Shaping a minibinder against ribonuclease H

This site on ribonuclease H from Candidatus Woesebacteria mixes aromatic and aliphatic side chains with lysines and glutamates. A binder has to cover the greasy groups without stranding the charged ones away from water or a partner.

The target sequence: MPHYSVLEVFTDGGSRGNPGPGASSFIAYKDNSKLYEHSYFLKNTTNNIAEYFALLMAVYWLTKNVDLKNISKCTFHLDSELVVKQMTGEYKIKNQKLKEIAIEIKKLLPLFGDNYNFVHINREKNVEADLLVNKEIDENI

The starting binder, a helical protein of 77 residues: SSLTEVLSIVDDIGDDNDLFYFLLKAFALDPDLYKLLMKELKEAEGMSKEDRKKKIKEIQDAFEKKVDAAEKEKKKQ

Folding the sequences together gives this model.
């Protein structure tokens, strides 16, 4: 019998200054076990660009490395209310660079079928992803 | 300028995740760097997959050295 799994994905991005040195991170859990984590340094970025790039990294990695037909639900957890509401269509994206990143994310989402959602979480519930961002920035400045 | 163009060079980089995310960053965030990468790879047509990967790494290294030099200049102030 096919076994359906649940993905919980935590993303974060940030910068020191706006713009300034920044990084993006994600952590993916499959059925409560850590599947993968990654962070990447962005030399000069804004908080919002780093948040969107973190989501792009996570979505892309999942489409290449997870058999999505066996996933019953993938929840993306972000501490950015703006990004969540822009991805759900509640808010329009007016910034051109953010719109371009969001378009690339949306090109990949159909591979999840209807089995994904975006959830805004408090910063205190995104500590692991935040630590990866801060560590990545500290190691590269 | 699409994710398809980034994917066309994914085979060149193999399992090098850091290099892949560098390419993704260039594509998404740094159009001048992306244009440089695509130009260099186009001029390298006919080279082996391994040689094209080396060229991407050379551009990454040169870019990182440029950023490092700029940061050292700021610290002297």
């Amino acid at each position: 019998m096919p076994h359906y799994s649940v993905l919980e994905v935590f993303t974060d991005g940030g910068s020191r200054g706006n713009p300034g040195p920044g990084a993006s991170s994600f952590i993916a859990y499959k059925d409560n076990s850590k599947l993968y984590e990654h962070s990447y340094f962005l030399k000069n970025t804004t908080n919002n660009i780093a948040e969107y790039f973190a989501l792009l990294m996570a979505v892309y990695w999942l489409t290449k490395n997870v058999d999505l037909k066996n996933i019953s639900k993938c929840t993306f957890h972000l501490d950015s209310e703006l990004v969540v509401k822009q991805m759900t269509g509640e808010y329009k994206i007016k910034n051109q660079k953010l719109k371009e990143i969001a378009i690339e994310i949306k090109k990949l989402l159909p591979l999840f079928g209807d089995n994904y959602n975006f959830v805004h979480i408090n910063r205190e519930k995104n500590v692991e992803a935040d630590l990866l961002v801060n560590k990545e920035i500290d190691e590269n400045i | 300028s699409s994710l398809t163009e980034v994917l066309s060079i994914v085979d060149d980089i193999g399992d090098d995740n850091d290099l892949f995310y560098f390419l993704l960053k260039a594509f998404a965030l740094d159009p001048d760097l992306y244009k440089l990468l695509m130009k260099e790879l186009k001029e390298a047509e006919g080279m082996s997959k391994e040689d094209r990967k080396k060229k991407i790494k050379e551009i990454q290294d040169a870019f990182e050295k440029k950023v490092d030099a700029a940061e050292k200049e700021k610290k002297k102030q």

All structures and changes in binding described here are computed, with nothing measured at the bench. Each step makes substitutions in the baseline, the best binder so far. The starting design has no reliably modelled position on the target, so its residues have no assignable contacts.

Step 1 changes F to L at position 20, in helix 2, and A to L at position 44, in helix 3. Predicted binding is reduced. The placement stays uncertain, so there are no contacts to explain the result.

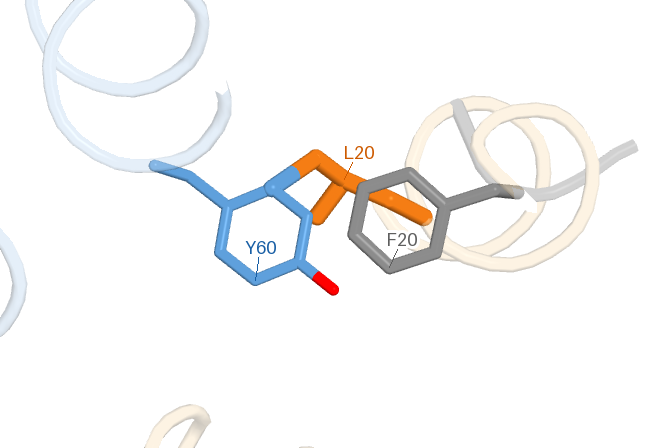
F to L at position 20 near target Y60, with the old side chain gray, the new one orange and the target blue. In every panel, a dashed line is a polar contact in that particular model; the text follows the consensus of the predictions, so the two can differ.

Step 2 combines L to D at position 3 in the N-terminal loop, F to L at position 20 and Y to H at position 21 in helix 2, and E to P at position 64 in helix 4. The result is a predicted loss, again without a dependable pose. Proline may disturb the helix, but its effect is not isolated.

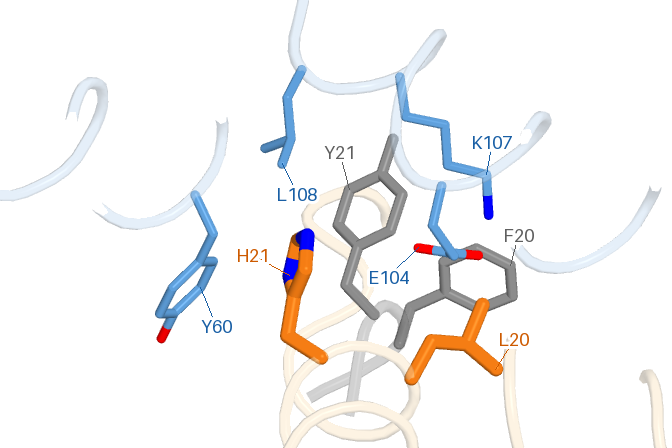
Y to H at position 21 and F to L at position 20, with the old binder overlaid on the new pose, near target Y60, E104, K107 and L108.

Step 3 pairs F to L at position 20 with K to I at position 25, both in helix 2. This is expected to reduce affinity. Trading a charge for hydrocarbon does not settle the binder here.

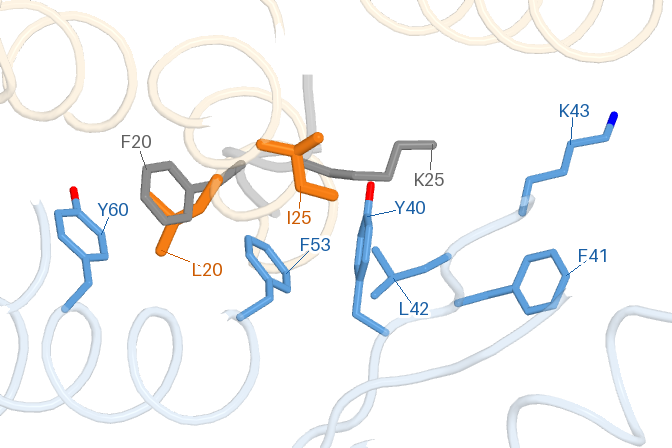
K to I at position 25 and F to L at position 20, with target Y40, L42, F53 and Y60.

Step 4 puts a positive charge in helix 2, L to R at position 29. Predicted binding falls, and the docking remains unresolved.

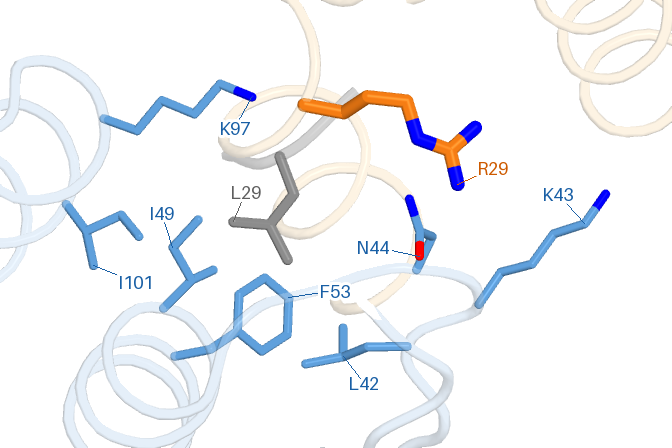
L to R at position 29, with target K43, N44, I49 and K97.

Step 5 makes Y to I at position 21 and E to A at position 64, removing an aromatic ring and a carboxylate. It gives a predicted loss, with no trustworthy interface to show which matters.

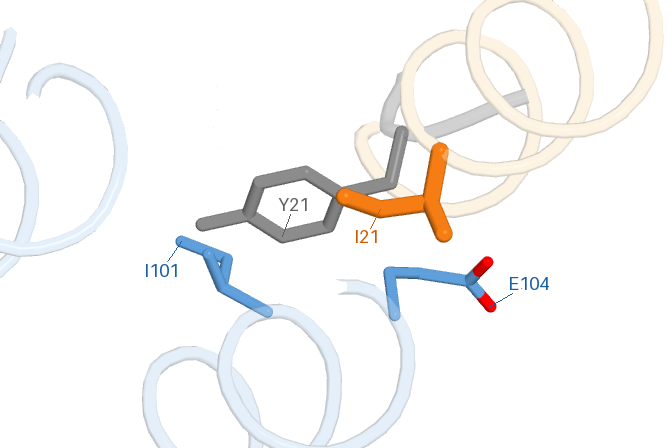
Y to I at position 21, with the old binder overlaid on the new pose, near target I101 and E104.

Step 6 tries Y to L at position 21 alone. Predicted binding is reduced. The pose is still doubtful, but tyrosine seems to offer something leucine cannot.

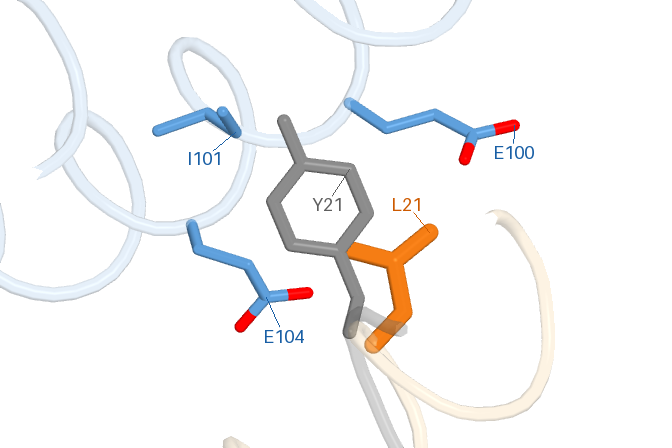
Y to L at position 21, with the old binder overlaid on the new pose, near target E100, I101 and E104.

Step 7 conserves charge with K to R at position 25. Affinity is expected to drop, for no visible structural reason, and the starting design remains the baseline.

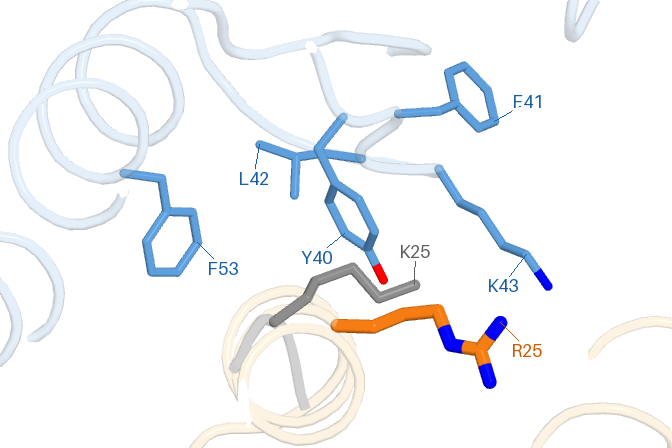
K to R at position 25, with target Y40, F41, L42, K43 and F53.

Step 8 makes T to S at position 4 in the N-terminal loop, L to V at position 7 in helix 1, and K to Q at position 25 and A to L at position 28 in helix 2. Predicted binding is improved, and all four enter the baseline. The binder now has a credible pose. Its V7 rests on target Y60, its Q25 on target Y40, L42 and F53, and its L28 on target F53 and I101, while its S4 has no consistent partner. Plausibly leucine reaches hydrophobic surface that alanine cannot, and glutamine is easier to bury than lysine, though no single substitution can take the credit.

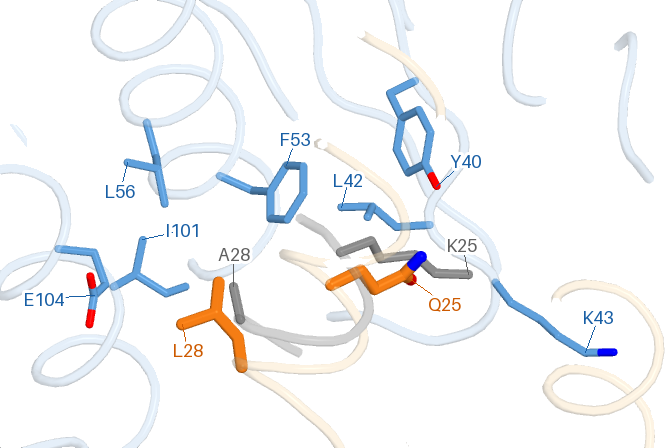
K to Q at position 25 and A to L at position 28, with target Y40, L42, F53 and I101.

Step 9 changes L to M at position 3, where the leucine only grazes target E104. Predicted binding is essentially unchanged, so leucine stays. The methionine lies more fully against that glutamate, and binder Q25 gains a hydrogen bond to the backbone of target F41, apparently to little benefit.

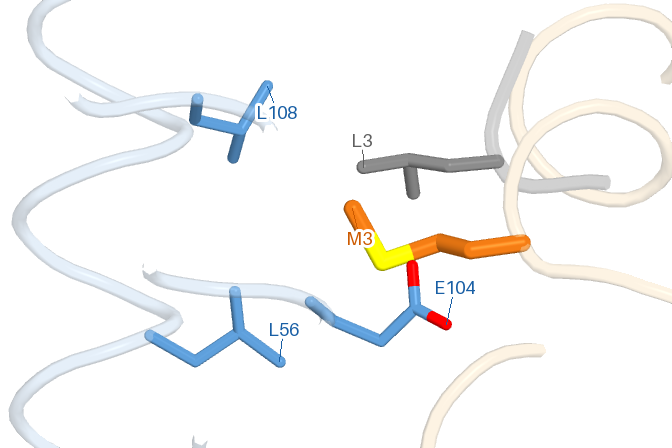
L to M at position 3, with target L56, E104 and L108.

Step 10 makes D to L at position 11 in helix 1, F to Y at position 22 and L to Q at position 29 in helix 2, and E to K at position 64. Beforehand, binder D11 forms a salt bridge with target K64, the backbone of binder F22 hydrogen-bonds to target Y40, and binder L29 and E64 brush target K97 and K43, respectively. The set brings a predicted loss and is dropped. The pose becomes uncertain again, perhaps because two acids near target lysines are gone, one of them replaced by a positive charge.

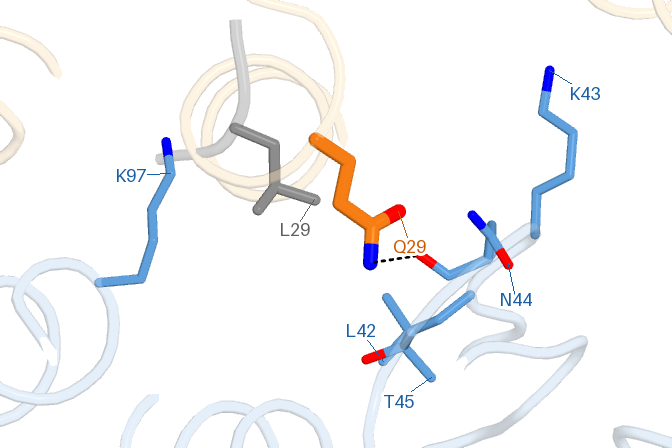
L to Q at position 29, with target L42, K43, N44, T45 and K97.

Step 11 changes D to G at position 15, a loop residue with no lasting target contact. The predicted gain is large, and glycine is carried forward. It has no steady partner either, yet binder L3 now meets target E100, binder N17 meets target Y60, and binder F20 meets target L56. Glycine tolerates backbone angles that other residues resist, so the loop may let the flanking helices seat better.

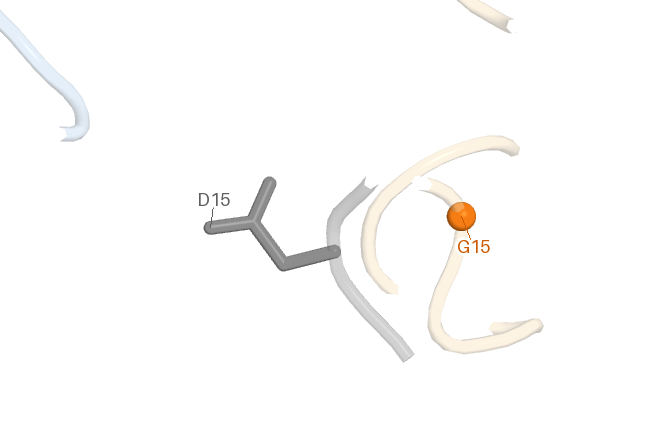
D to G at position 15, with the old binder overlaid on the new pose and no target residue near enough to draw.

Step 12 makes L to V at position 24, where helix 2 presses against target F53 and L56. This is expected to enhance affinity, and it joins the baseline. Valine touches the same residues, so the contacts alone do not explain the gain; a shorter side chain may simply fit more comfortably.

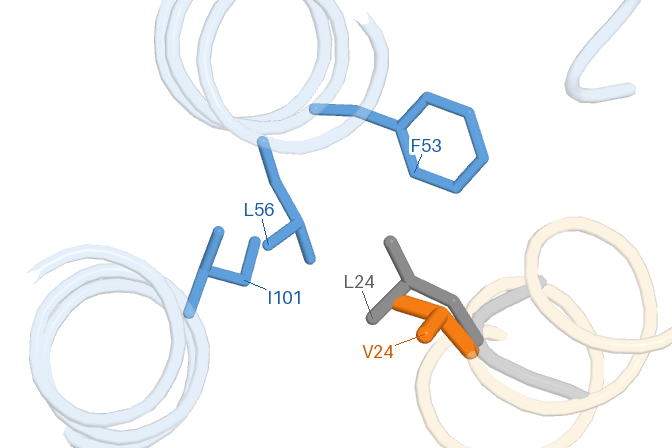
L to V at position 24, with target F53, L56 and I101.

Step 13 alters helix 4 with A to K at position 62 and E to V at position 71. The alanine has no regular partner, and the glutamate just reaches target N44. Predicted binding stays about level, and neither is kept. Binder K62 remains unengaged, while V71 skims target K43 and N44. Binder Q25 gives up target Y40 and a hydrogen bond to the target L42 backbone for one to the K43 backbone, and binder L29 picks up target N44. These shifts may roughly cancel.

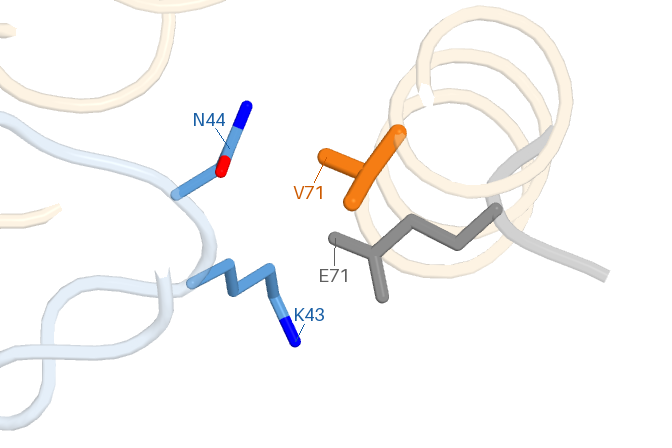
E to V at position 71, with target K43 and N44.

Step 14 combines F to L at position 20 with A to V at position 26, both in helix 2. The phenylalanine lies against target L56 and Y60, while the alanine makes no persistent contact. Predicted binding improves, and both are retained. Binder L20 keeps only target Y60, and binder V26 stays off the interface. At the binder's N-terminus, S1 and S2 lose hydrogen bonds to target E100, the L3 and S4 backbones bond to target E100 and K107, respectively, and L3 reaches target I101. Either substitution could drive this reseating. The same leucine accompanies predicted losses in steps 1 to 3, but with other partners and an unsettled baseline.

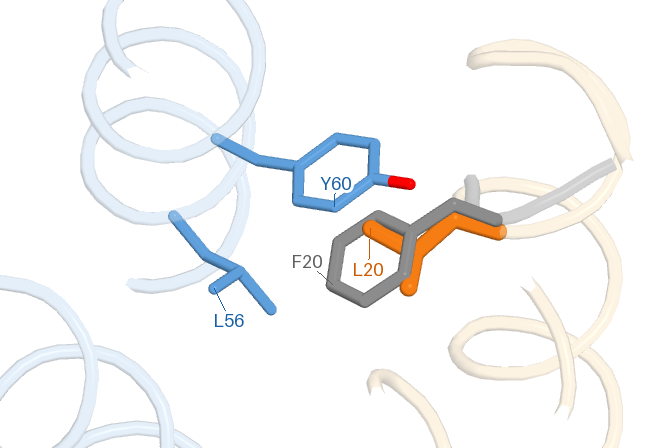
F to L at position 20, with target L56 and Y60.

Step 15 tests E to V at position 71 alone, where the glutamate now hydrogen-bonds to target N44. Expected affinity hardly moves, and the baseline stands. Valine leans on target K43 instead, which may offset the lost bond.

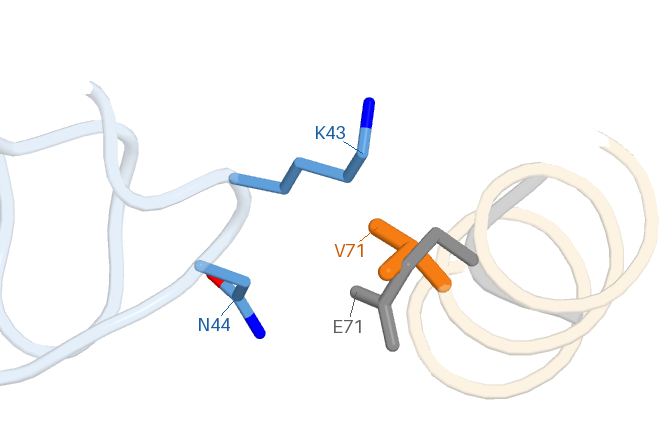
E to V at position 71, beside target K43 and N44.

Step 16 makes N to P at position 17, in helix 2, and E to D at position 64. The asparagine sits against target Y60, and the glutamate forms a salt bridge with target K43. Predicted binding is reduced, so both are discarded. Binder P17 covers target Y60 and W61, and binder D64 keeps the bridge. Binder D11 gains a hydrogen bond to target Y60 and binder F63 meets target K43, but binder D68 loses its bridge to that lysine. This loss, or proline's backbone constraint, may outweigh the added contacts.

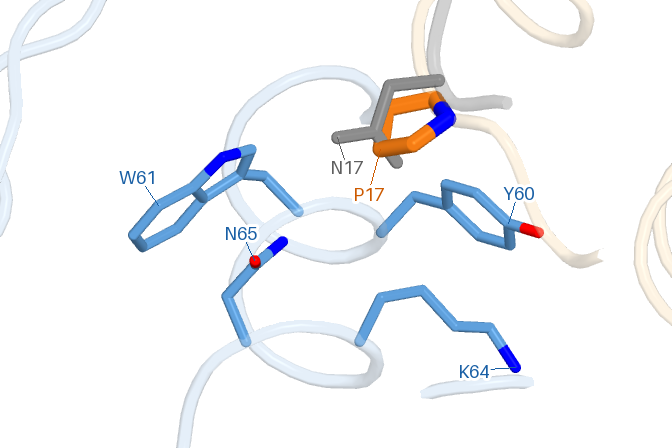
N to P at position 17, with target Y60, W61, K64 and N65.

The best design is therefore the one from step 14, carrying S4, V7, G15, L20, V24, Q25, V26 and L28. Its interface is modelled with confidence, and its predicted binding is greatly improved over the start.

Its sequence: SSLSEVVSIVDDIGGDNDLLYFLVQVFLLDPDLYKLLMKELKEAEGMSKEDRKKKIKEIQDAFEKKVDAAEKEKKKQ

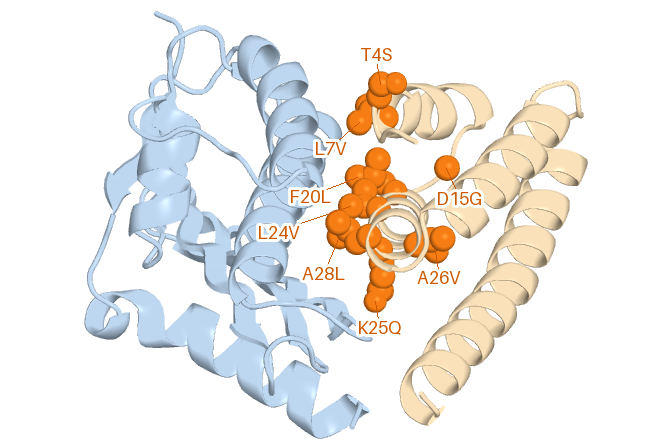
The final complex, with the target pale blue, the binder pale orange and side chains that differ from the start as orange spheres.

Against this target, the predictions favor a binder whose helix 2 covers the hydrophobic patch with well-matched side chains: tyrosine at 21 against target H38, Y40, F53 and M57, a compact valine at 24 against target F53 and L56, and leucine at 28 against target I49, F53, K97 and I101. A neutral glutamine at 25 hydrogen-bonds to the target backbone at F41 and K43. Binder V7, N17 and L20 gather around target Y60, while binder L3 lies on target E100, I101 and E104.

At the rim, the favored design offers acids to the target's lysines, D11 to K64 and both E64 and D68 to K43, and away from the interface it has glycine at loop position 15. Methionine at 3 and valine at 71 bring no predicted advantage. Leucine at 21 and arginine at 25 or 29 are disfavored, at least in the starting design. Removing the rim acids and putting proline in helices also look best avoided, although those predicted losses come only from combined substitutions.